Target: 3-deoxy-D-manno-octulosonate 8-phosphate phosphatase, YrbI family, from Bacteria (possibly one domain of the full protein)

Target sequence: MREKARKVKIIVLDVDGTLTDGKLYTDNNGVETKAFNAKDGMAIAQGIKYGMKFAIVTGKNSQIVKARAQELGIEEVYQKVSNKIKVLDEILEKYKLTYEETAYMGDDINDIPAIMRVGMSGAPFDSSNDILQMVDFKSSSKGGKGAVREFVEYILREKGIWNKVLEDYRNKR

Starting binder, a 71-residue minibinder: EITIEDLKKNGIEFYRQDKNGKLSATIAQKDDKGEIKYATFSGSDADKLSSAKLYDKLSDENLKIVEEVLQ

This is the structural model for those sequences.
Amino acid sequence: MREKARKVKIIVLDVDGTLTDGKLYTDNNGVETKAFNAKDGMAIAQGIKYGMKFAIVTGKNSQIVKARAQELGIEEVYQKVSNKIKVLDEILEKYKLTYEETAYMGDDINDIPAIMRVGMSGAPFDSSNDILQMVDFKSSSKGGKGAVREFVEYILREKGIWNKVLEDYRNKR
Amino acid sequence: EITIEDLKKNGIEFYRQDKNGKLSATIAQKDDKGEIKYATFSGSDADKLSSAKLYDKLSDENLKIVEEVLQ
Repeated sequence: MREKARKVKIIVLDVDGTLTDGKLYTDNNGVETKAFNAKDGMAIAQGIKYGMKFAIVTGKNSQIVKARAQELGIEEVYQKVSNKIKVLDEILEKYKLTYEETAYMGDDINDIPAIMRVGMSGAPFDSSNDILQMVDFKSSSKGGKGAVREFVEYILREKGIWNKVLEDYRNKR
Repeated sequence: EITIEDLKKNGIEFYRQDKNGKLSATIAQKDDKGEIKYATFSGSDADKLSSAKLYDKLSDENLKIVEEVLQ
């Protein structure tokens, strides 16, 4: 697992059930809500600052997802995706990266094709049992509750990036 | 006491989109007494969380969603 994490140059994330808890929040006035974890956001933003690439690949279409990605600095956002492997192929071709250099976190059976192809896979604690048996990295936290933070932080630690993040904060006055 | 900076560091970020497509955001966290502390942002871009103001009060319905997520 450590060797797989050290090769990672791009981290691809699902949204519902991974960055969120997977629940649909819509009120009687049609107001849609999605809830994201600030700790996930911190790890992603720090990774981008130090040159790690991120992408979001989701089957749904939501302006909320675009807004969250823009806040964090994620430029690669793919929505309405029915075939996650086809999108991964396009992303990797664009950046001249390999599947061995790709990390993917997802939570359910529609993520299996990506999980089986990438160099390093992860899943939140509350993922389906079939997914949890397949992935390299099982978060101790649930989706939307820090699962992505654990996955991203682990990869950044193994690449030596997280130590730089910590040192920057230790040196702040 | 929980500050806006604590919320940005440790909270849950709720993005809402109304039926007209308008976006707003709330950052929320429970304190050690179980009370919900939150800050609401008007607007719809990444820069708005960096410049957010502590103004808008959540409706009772939206606060119930926040309570459910934070439990």

Everything said here about structure and binding is a structure prediction model's reasonable guess; none of it was measured in a laboratory.

### Trial 1: K8->R

The first candidate carried one edit to the starting binder, K8->R in helix 1. It scored below the starting design, which remained the running best. K8 had made only a light contact with the target's A38. For R8, the model settled on no definite placement, so its new contacts cannot be described. Both side chains are positively charged, so charge alone does not account for the drop, and the contacts offer no clear reason.

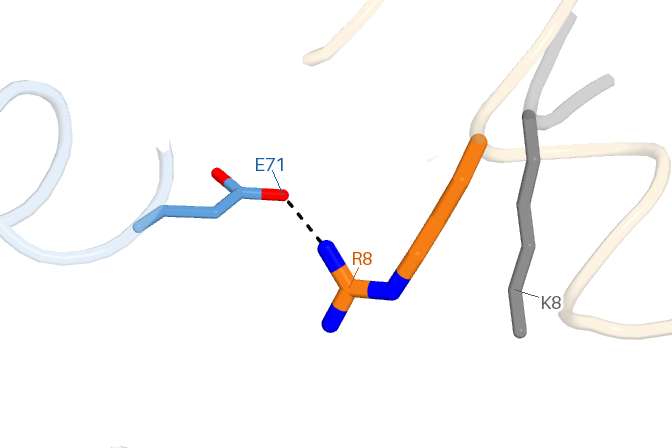
Close-up of K8->R near the target's E71, with the old side chain in gray, the new one in orange and the target's residues in blue. These views use one predicted model apiece and draw its polar contacts as dashes; the text goes by what most predictions agree on, which may be fewer bonds.

### Trial 2: N10->F

N10, near the end of helix 1, was replaced by phenylalanine: N10->F. The edit was predicted to be deleterious, and the running best was unchanged. In the starting design, N10 lightly touched the target's A38 and K39. The larger F10 was not placed with confidence. One inference is that a bulky, nonpolar ring is a poor exchange for a small polar side chain beside the charged K39.

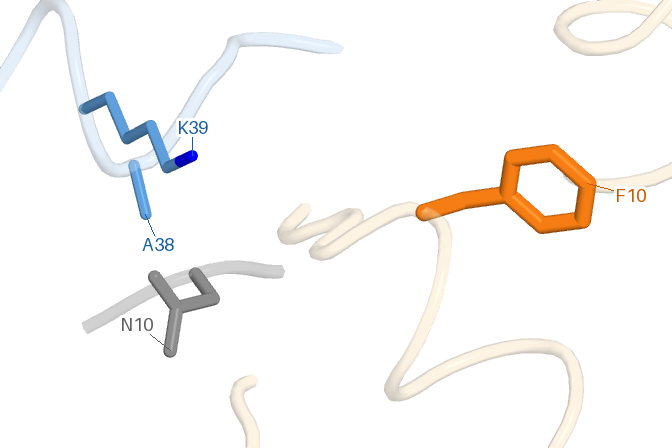
Close-up of N10->F, laid onto the earlier design's pose, with the target's A38 and K39.

### Trial 3: Y15->D

The next edit, Y15->D, fell in the middle of strand 1, the binder strand that runs along the target's strand residues E32 to A38. Predicted affinity fell sharply, and the candidate was set aside. Y15 had been one of the busiest residues in the interface. Its backbone hydrogen-bonded with the backbone of K34, while its side chain lay against F36, I64, A67 and R68 and hydrogen-bonded to E71. With D15, the model no longer gave a trustworthy pose. Aspartate is small and negatively charged, so it probably could not replace the tyrosine's contacts with nonpolar neighbors such as F36 and I64.

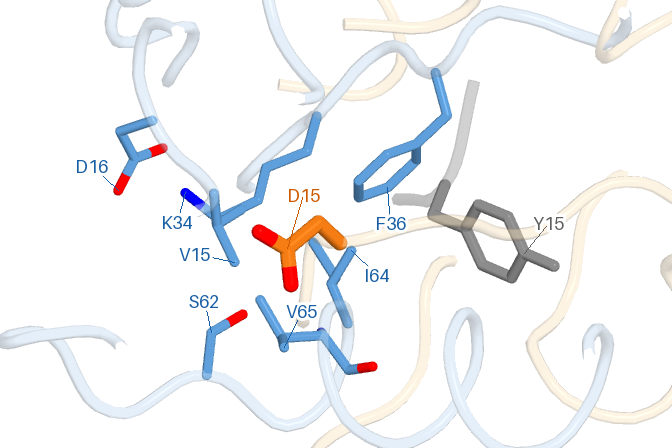
Close-up of Y15->D, laid onto the earlier design's pose, with target residues including K34, F36 and I64.

### Trial 4: R16->H and E35->N

Two edits came together here: R16->H in strand 1 and E35->N in strand 3. The pair was predicted to be beneficial, and this candidate became the running best. R16 had rested against the target's V31 and T33. H16 gave up V31 but kept T33 and added a hydrogen bond to it. Position 35 had no steady contact with the target before or after the edit.

Elsewhere, the binder's I65 gained contact with T33, while E61 lost a hydrogen bond to the backbone of N28 and E68 lost its salt bridge with K23. The new bond to T33 may have helped, but the two edits were never separated, so neither can be given the credit.

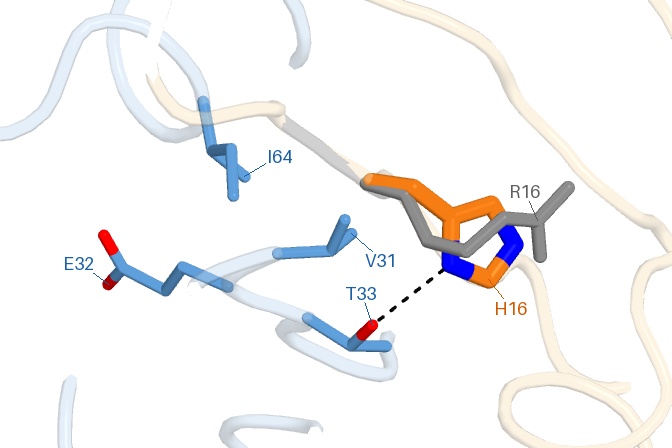
Close-up of R16->H, with the target's V31, E32, T33 and I64.

### Trial 5: I12->L

Strand 1 was edited again, this time with I12->L. The candidate scored below the running best, which stayed in place. I12 had nestled against the target's A35 and N37; L12 kept N37 but lost A35. Leucine and isoleucine are equally nonpolar and alike in size, so the likelier cause is the different shape of the side chain, which may have fitted less well beside A35.

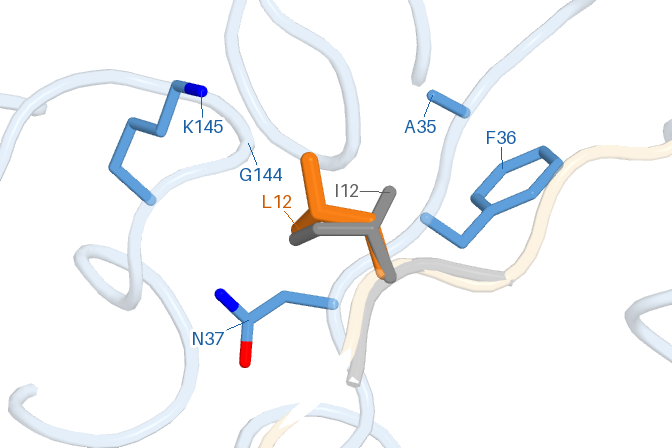
Close-up of I12->L, with target residues including A35, F36 and N37.

### Trial 6: F14->I

At position 14, also in strand 1, the edit was F14->I. It was predicted to destabilize the complex by a wide margin, and the running best was kept. F14 had covered both T33 and A35 of the target. I14 still met A35 but no longer reached T33, and the binder's E61 also lost its contact with D27. Isoleucine is nonpolar too, but it is smaller and has no aromatic ring. The loss of that broad surface is a reasonable explanation.

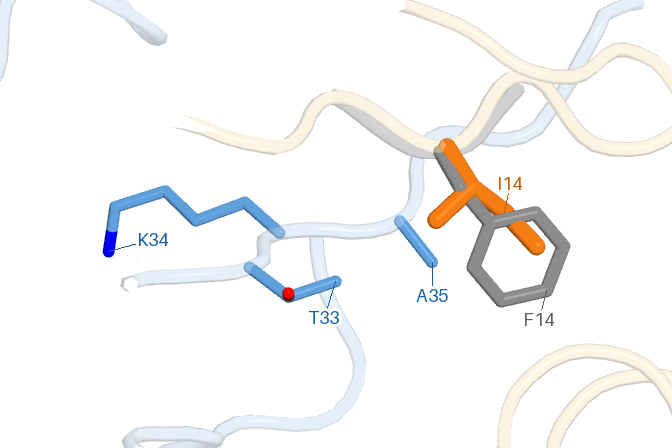
Close-up of F14->I, with the target's T33, K34 and A35.

### Trial 7: E61->K

The edit E61->K reversed a charge in helix 3. It was predicted to be neutral, so the candidate was not carried forward. E61 sat against the target's D27 even though both are negatively charged. Lysine removed that clash of like charges, which might have been expected to help, but K61 made only glancing contact with D27 and N29. Perhaps the better charge match was offset by the looser contact.

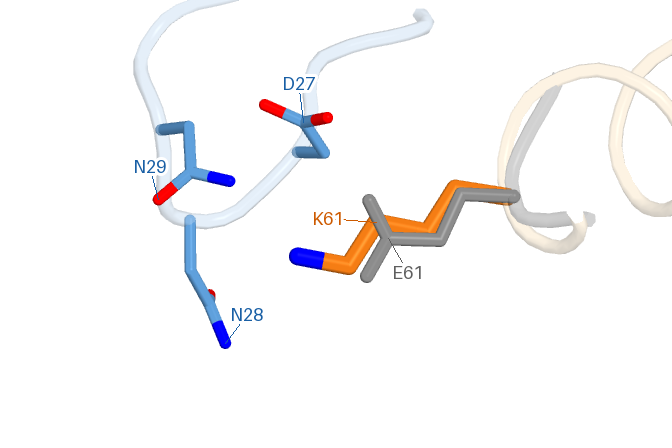
Close-up of E61->K, with the target's D27, N28 and N29.

### Trial 8: E13->S and E68->V

This candidate combined E13->S in strand 1 with E68->V in helix 3. Together the edits were predicted to be damaging, and the running best stood. E13 had paired with F36 through backbone hydrogen bonding, and its side chain had formed a salt bridge with the target's R68, despite lying close to the like-charged E71. S13 kept the backbone pairing but lost the salt bridge.

The binder's E68 had lightly touched K23 and Y25; V68 grazed only Y25. Losing the negative charge opposite R68 is a plausible cause, but the edits were not tested apart, so the share of each is unknown.

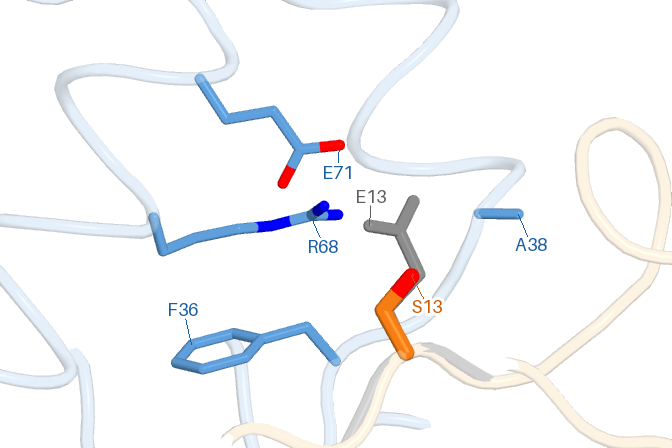
Close-up of E13->S, with the target's F36, A38, R68 and E71.

### Trial 9: L23->R and E61->S

Here L23->R in strand 2 was joined by E61->S in helix 3. The pair was predicted to be tolerated, with no real change in affinity, and the running best was retained. L23 had leaned on the target's I64, whereas R23 only skimmed Q63 and A67. S61 stayed against D27 and gained a hydrogen bond to it, and the binder's E68 regained its salt bridge with K23. These gains may have balanced the weaker contact at position 23, though the combined result cannot show that.

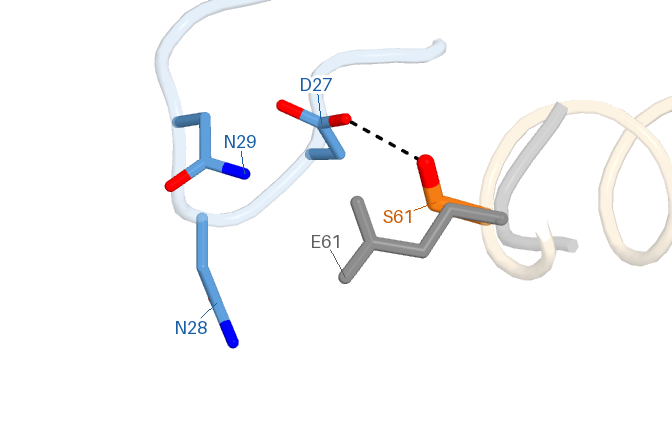
Close-up of E61->S, with the target's D27, N28 and N29.

### Trial 10: F14->Y and L23->I

Two strand residues changed at once: F14->Y in strand 1 and L23->I in strand 2. Predicted affinity fell by a large amount, and the candidate was dropped. Before the edits, F14 covered T33 and A35, and L23 touched I64. Afterward, neither new side chain had a dependable position. Tyrosine keeps the aromatic ring but adds a polar hydroxyl group, which may not suit the surface that F14 covered. Because L23->I came with it, the blame cannot be assigned firmly.

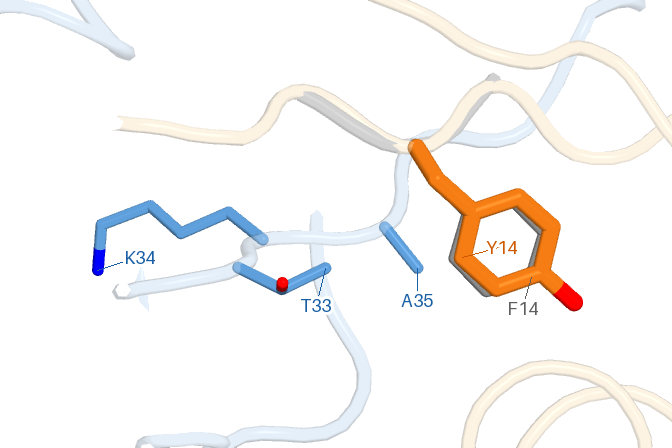
Close-up of F14->Y, with the target's T33, K34 and A35.

### Trial 11: K9->I

Back in helix 1, the edit was K9->I. It was predicted to be neutral, and the running best did not change. K9 had brushed against the target's A38 and K39, and I9 did the same. Swapping a charged side chain for a nonpolar one probably mattered little because the contact was so slight in both cases.

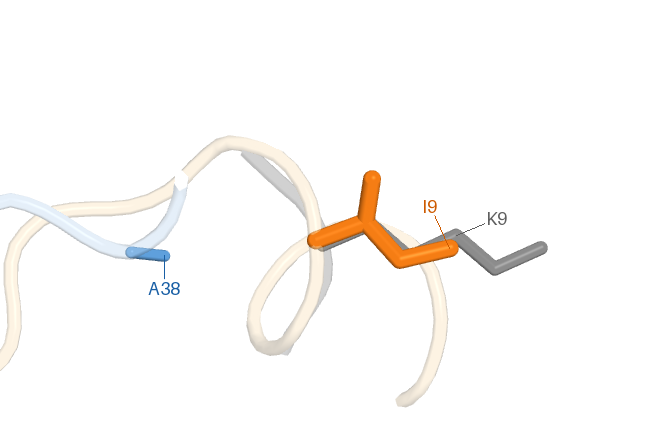
Close-up of K9->I, with the target's A38.

### Trial 12: Y15->I

Position 15 was edited a second time, now as Y15->I. The edit was predicted to be advantageous, and this candidate became the running best. I15 kept the backbone pairing with K34 and stayed against F36, I64 and R68. It gave up contact with A67 and the hydrogen bond to E71. Elsewhere, the binder's E68 formed a salt bridge with K23. Isoleucine is nonpolar, which suits neighbors such as F36 and I64, and that may have outweighed the lost hydrogen bond. The same reasoning fits the poor showing of charged D15.

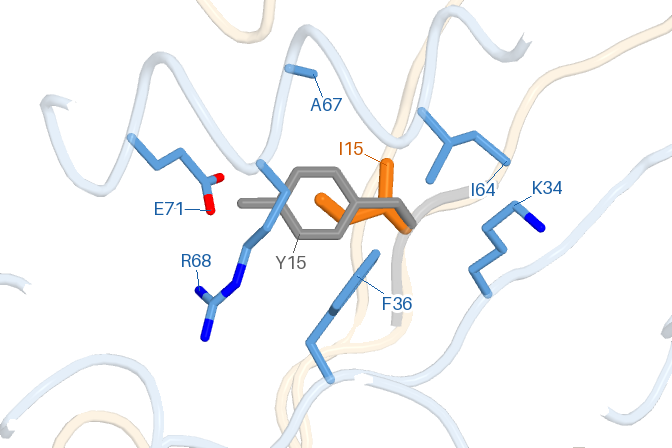
Close-up of Y15->I, with target residues including K34, F36, I64 and E71.

### Trial 13: I65->T

In helix 3, I65->T exchanged a nonpolar residue for a smaller, partly polar one. The candidate scored level with the running best, which was kept. Both I65 and T65 sat against the target's Y25 and T33, so the unchanged contacts agree with the unchanged prediction. The salt bridge between the binder's E68 and K23 disappeared again, with no evident cost.

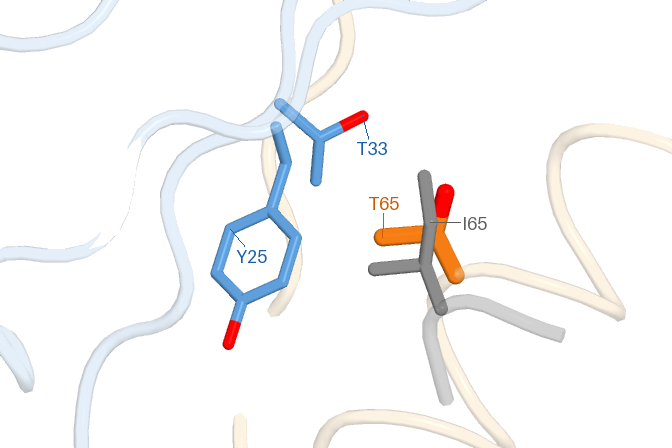
Close-up of I65->T, with the target's Y25 and T33.

### Trial 14: I12->S

A second edit at position 12, I12->S, put a small polar side chain in strand 1. It was predicted to be deleterious, and the running best held. I12 had been in firm contact with A35, F36 and N37, while S12 made only light contact with F36 and A38. Serine is probably too small and too polar to fill the space that isoleucine had occupied.

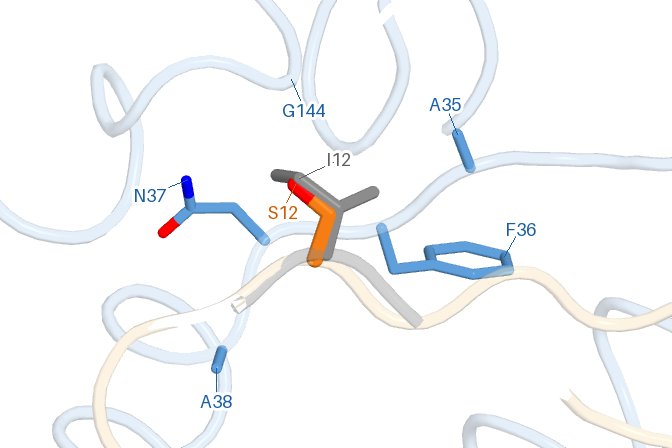
Close-up of I12->S, with target residues including A35, F36, N37 and A38.

### Trial 15: N10->I

Position 10 also came up again, with N10->I. The edit was predicted to destabilize the complex strongly, and it was not carried forward. In the running best, N10 rested against the target's K39; I10 lost that contact and only lightly met A38. As with F10, a nonpolar side chain seems to be a poor partner for the charged K39, though contacts this small may not explain so large a drop.

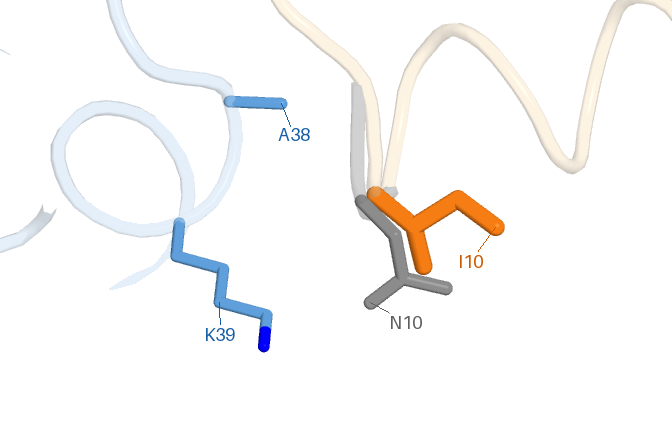
Close-up of N10->I, with the target's A38 and K39.

### Trial 16: D47->P

The edit D47->P introduced a proline into helix 2. It was predicted to be tolerated, and the running best stayed as it was. D47 had barely met the target's Q70, while P47 settled against A67. Proline often disturbs helices, yet no penalty appeared here. The added contact with A67 brought no predicted gain either.

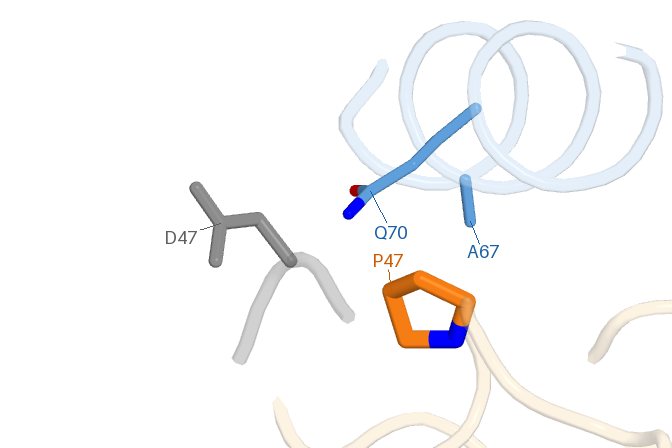
Close-up of D47->P, with the old binder laid onto the new pose and the target's A67 and Q70.

### Trial 17: L58->I

L58->I changed a loop residue that had no steady contact with the target. Predicted affinity rose, and the candidate became the running best. I58 did not touch the target either, and the only listed change at the interface was a loss, the salt bridge between the binder's E68 and K23. The contacts therefore do not explain the gain. An effect within the binder itself is possible, but nothing here shows one.

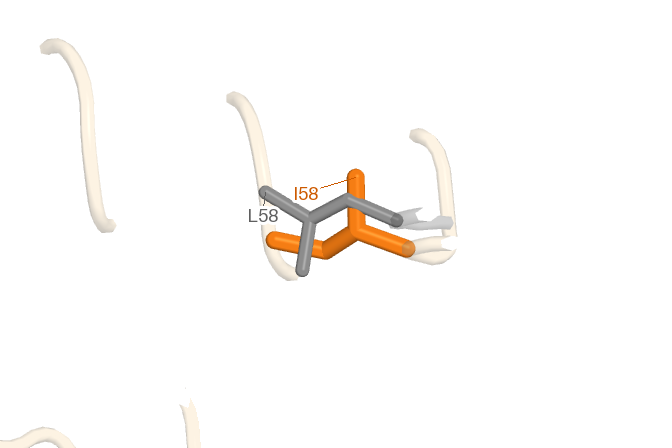
Close-up of L58->I, with no target residue close enough to be drawn.

### The final design

The overall best was the candidate from the last trial, which carried R16->H, E35->N, Y15->I and L58->I. It was predicted to be far better than the starting design, and its interface was modelled with confidence.

Final binder: EITIEDLKKNGIEFIHQDKNGKLSATIAQKDDKGNIKYATFSGSDADKLSSAKLYDKISDENLKIVEEVLQ

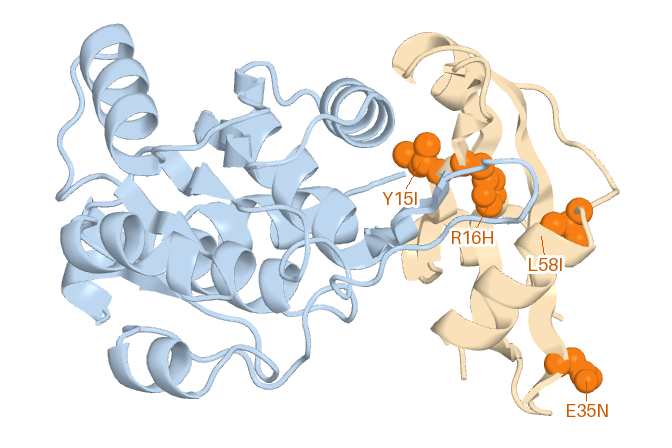
The whole final complex, with the target in pale blue, the binder in pale orange and the side chains that differ from the start as orange spheres.

### What this target wants from a binder

The predictions favor a binder strand that pairs with the target's strand from E32 to A38. In the final design, the backbones of G11, E13, I15 and Q17 made that pairing, and the side chains between and beside them determined much of the outcome.

Position 12 favored isoleucine, since both leucine and serine lost contacts and scored lower. Position 14 favored phenylalanine against T33 and A35. Isoleucine was much worse there, and tyrosine also did badly, though it was tried only alongside L23->I. Position 15 favored a nonpolar side chain facing F36 and I64: isoleucine beat tyrosine, and aspartate was severely damaging. Histidine at 16 may suit T33, but it arrived with E35->N. An acid at 13 may be worth keeping opposite R68, with the same caution, because its loss was tested only together with E68->V.

At the edge of the interface, asparagine at 10 was preferred over phenylalanine and isoleucine near K39. Positions 9, 47, 61 and 65 were more forgiving. The salt bridge between the binder's E68 and K23 came and went without tracking the predictions, so it is a weak guide.

The main things to avoid are a charge at 15, a smaller or more polar replacement at 12, and nonpolar residues at 10. The gain from L58->I is also a reminder that a residue away from the target can shift the prediction for reasons its contacts do not reveal.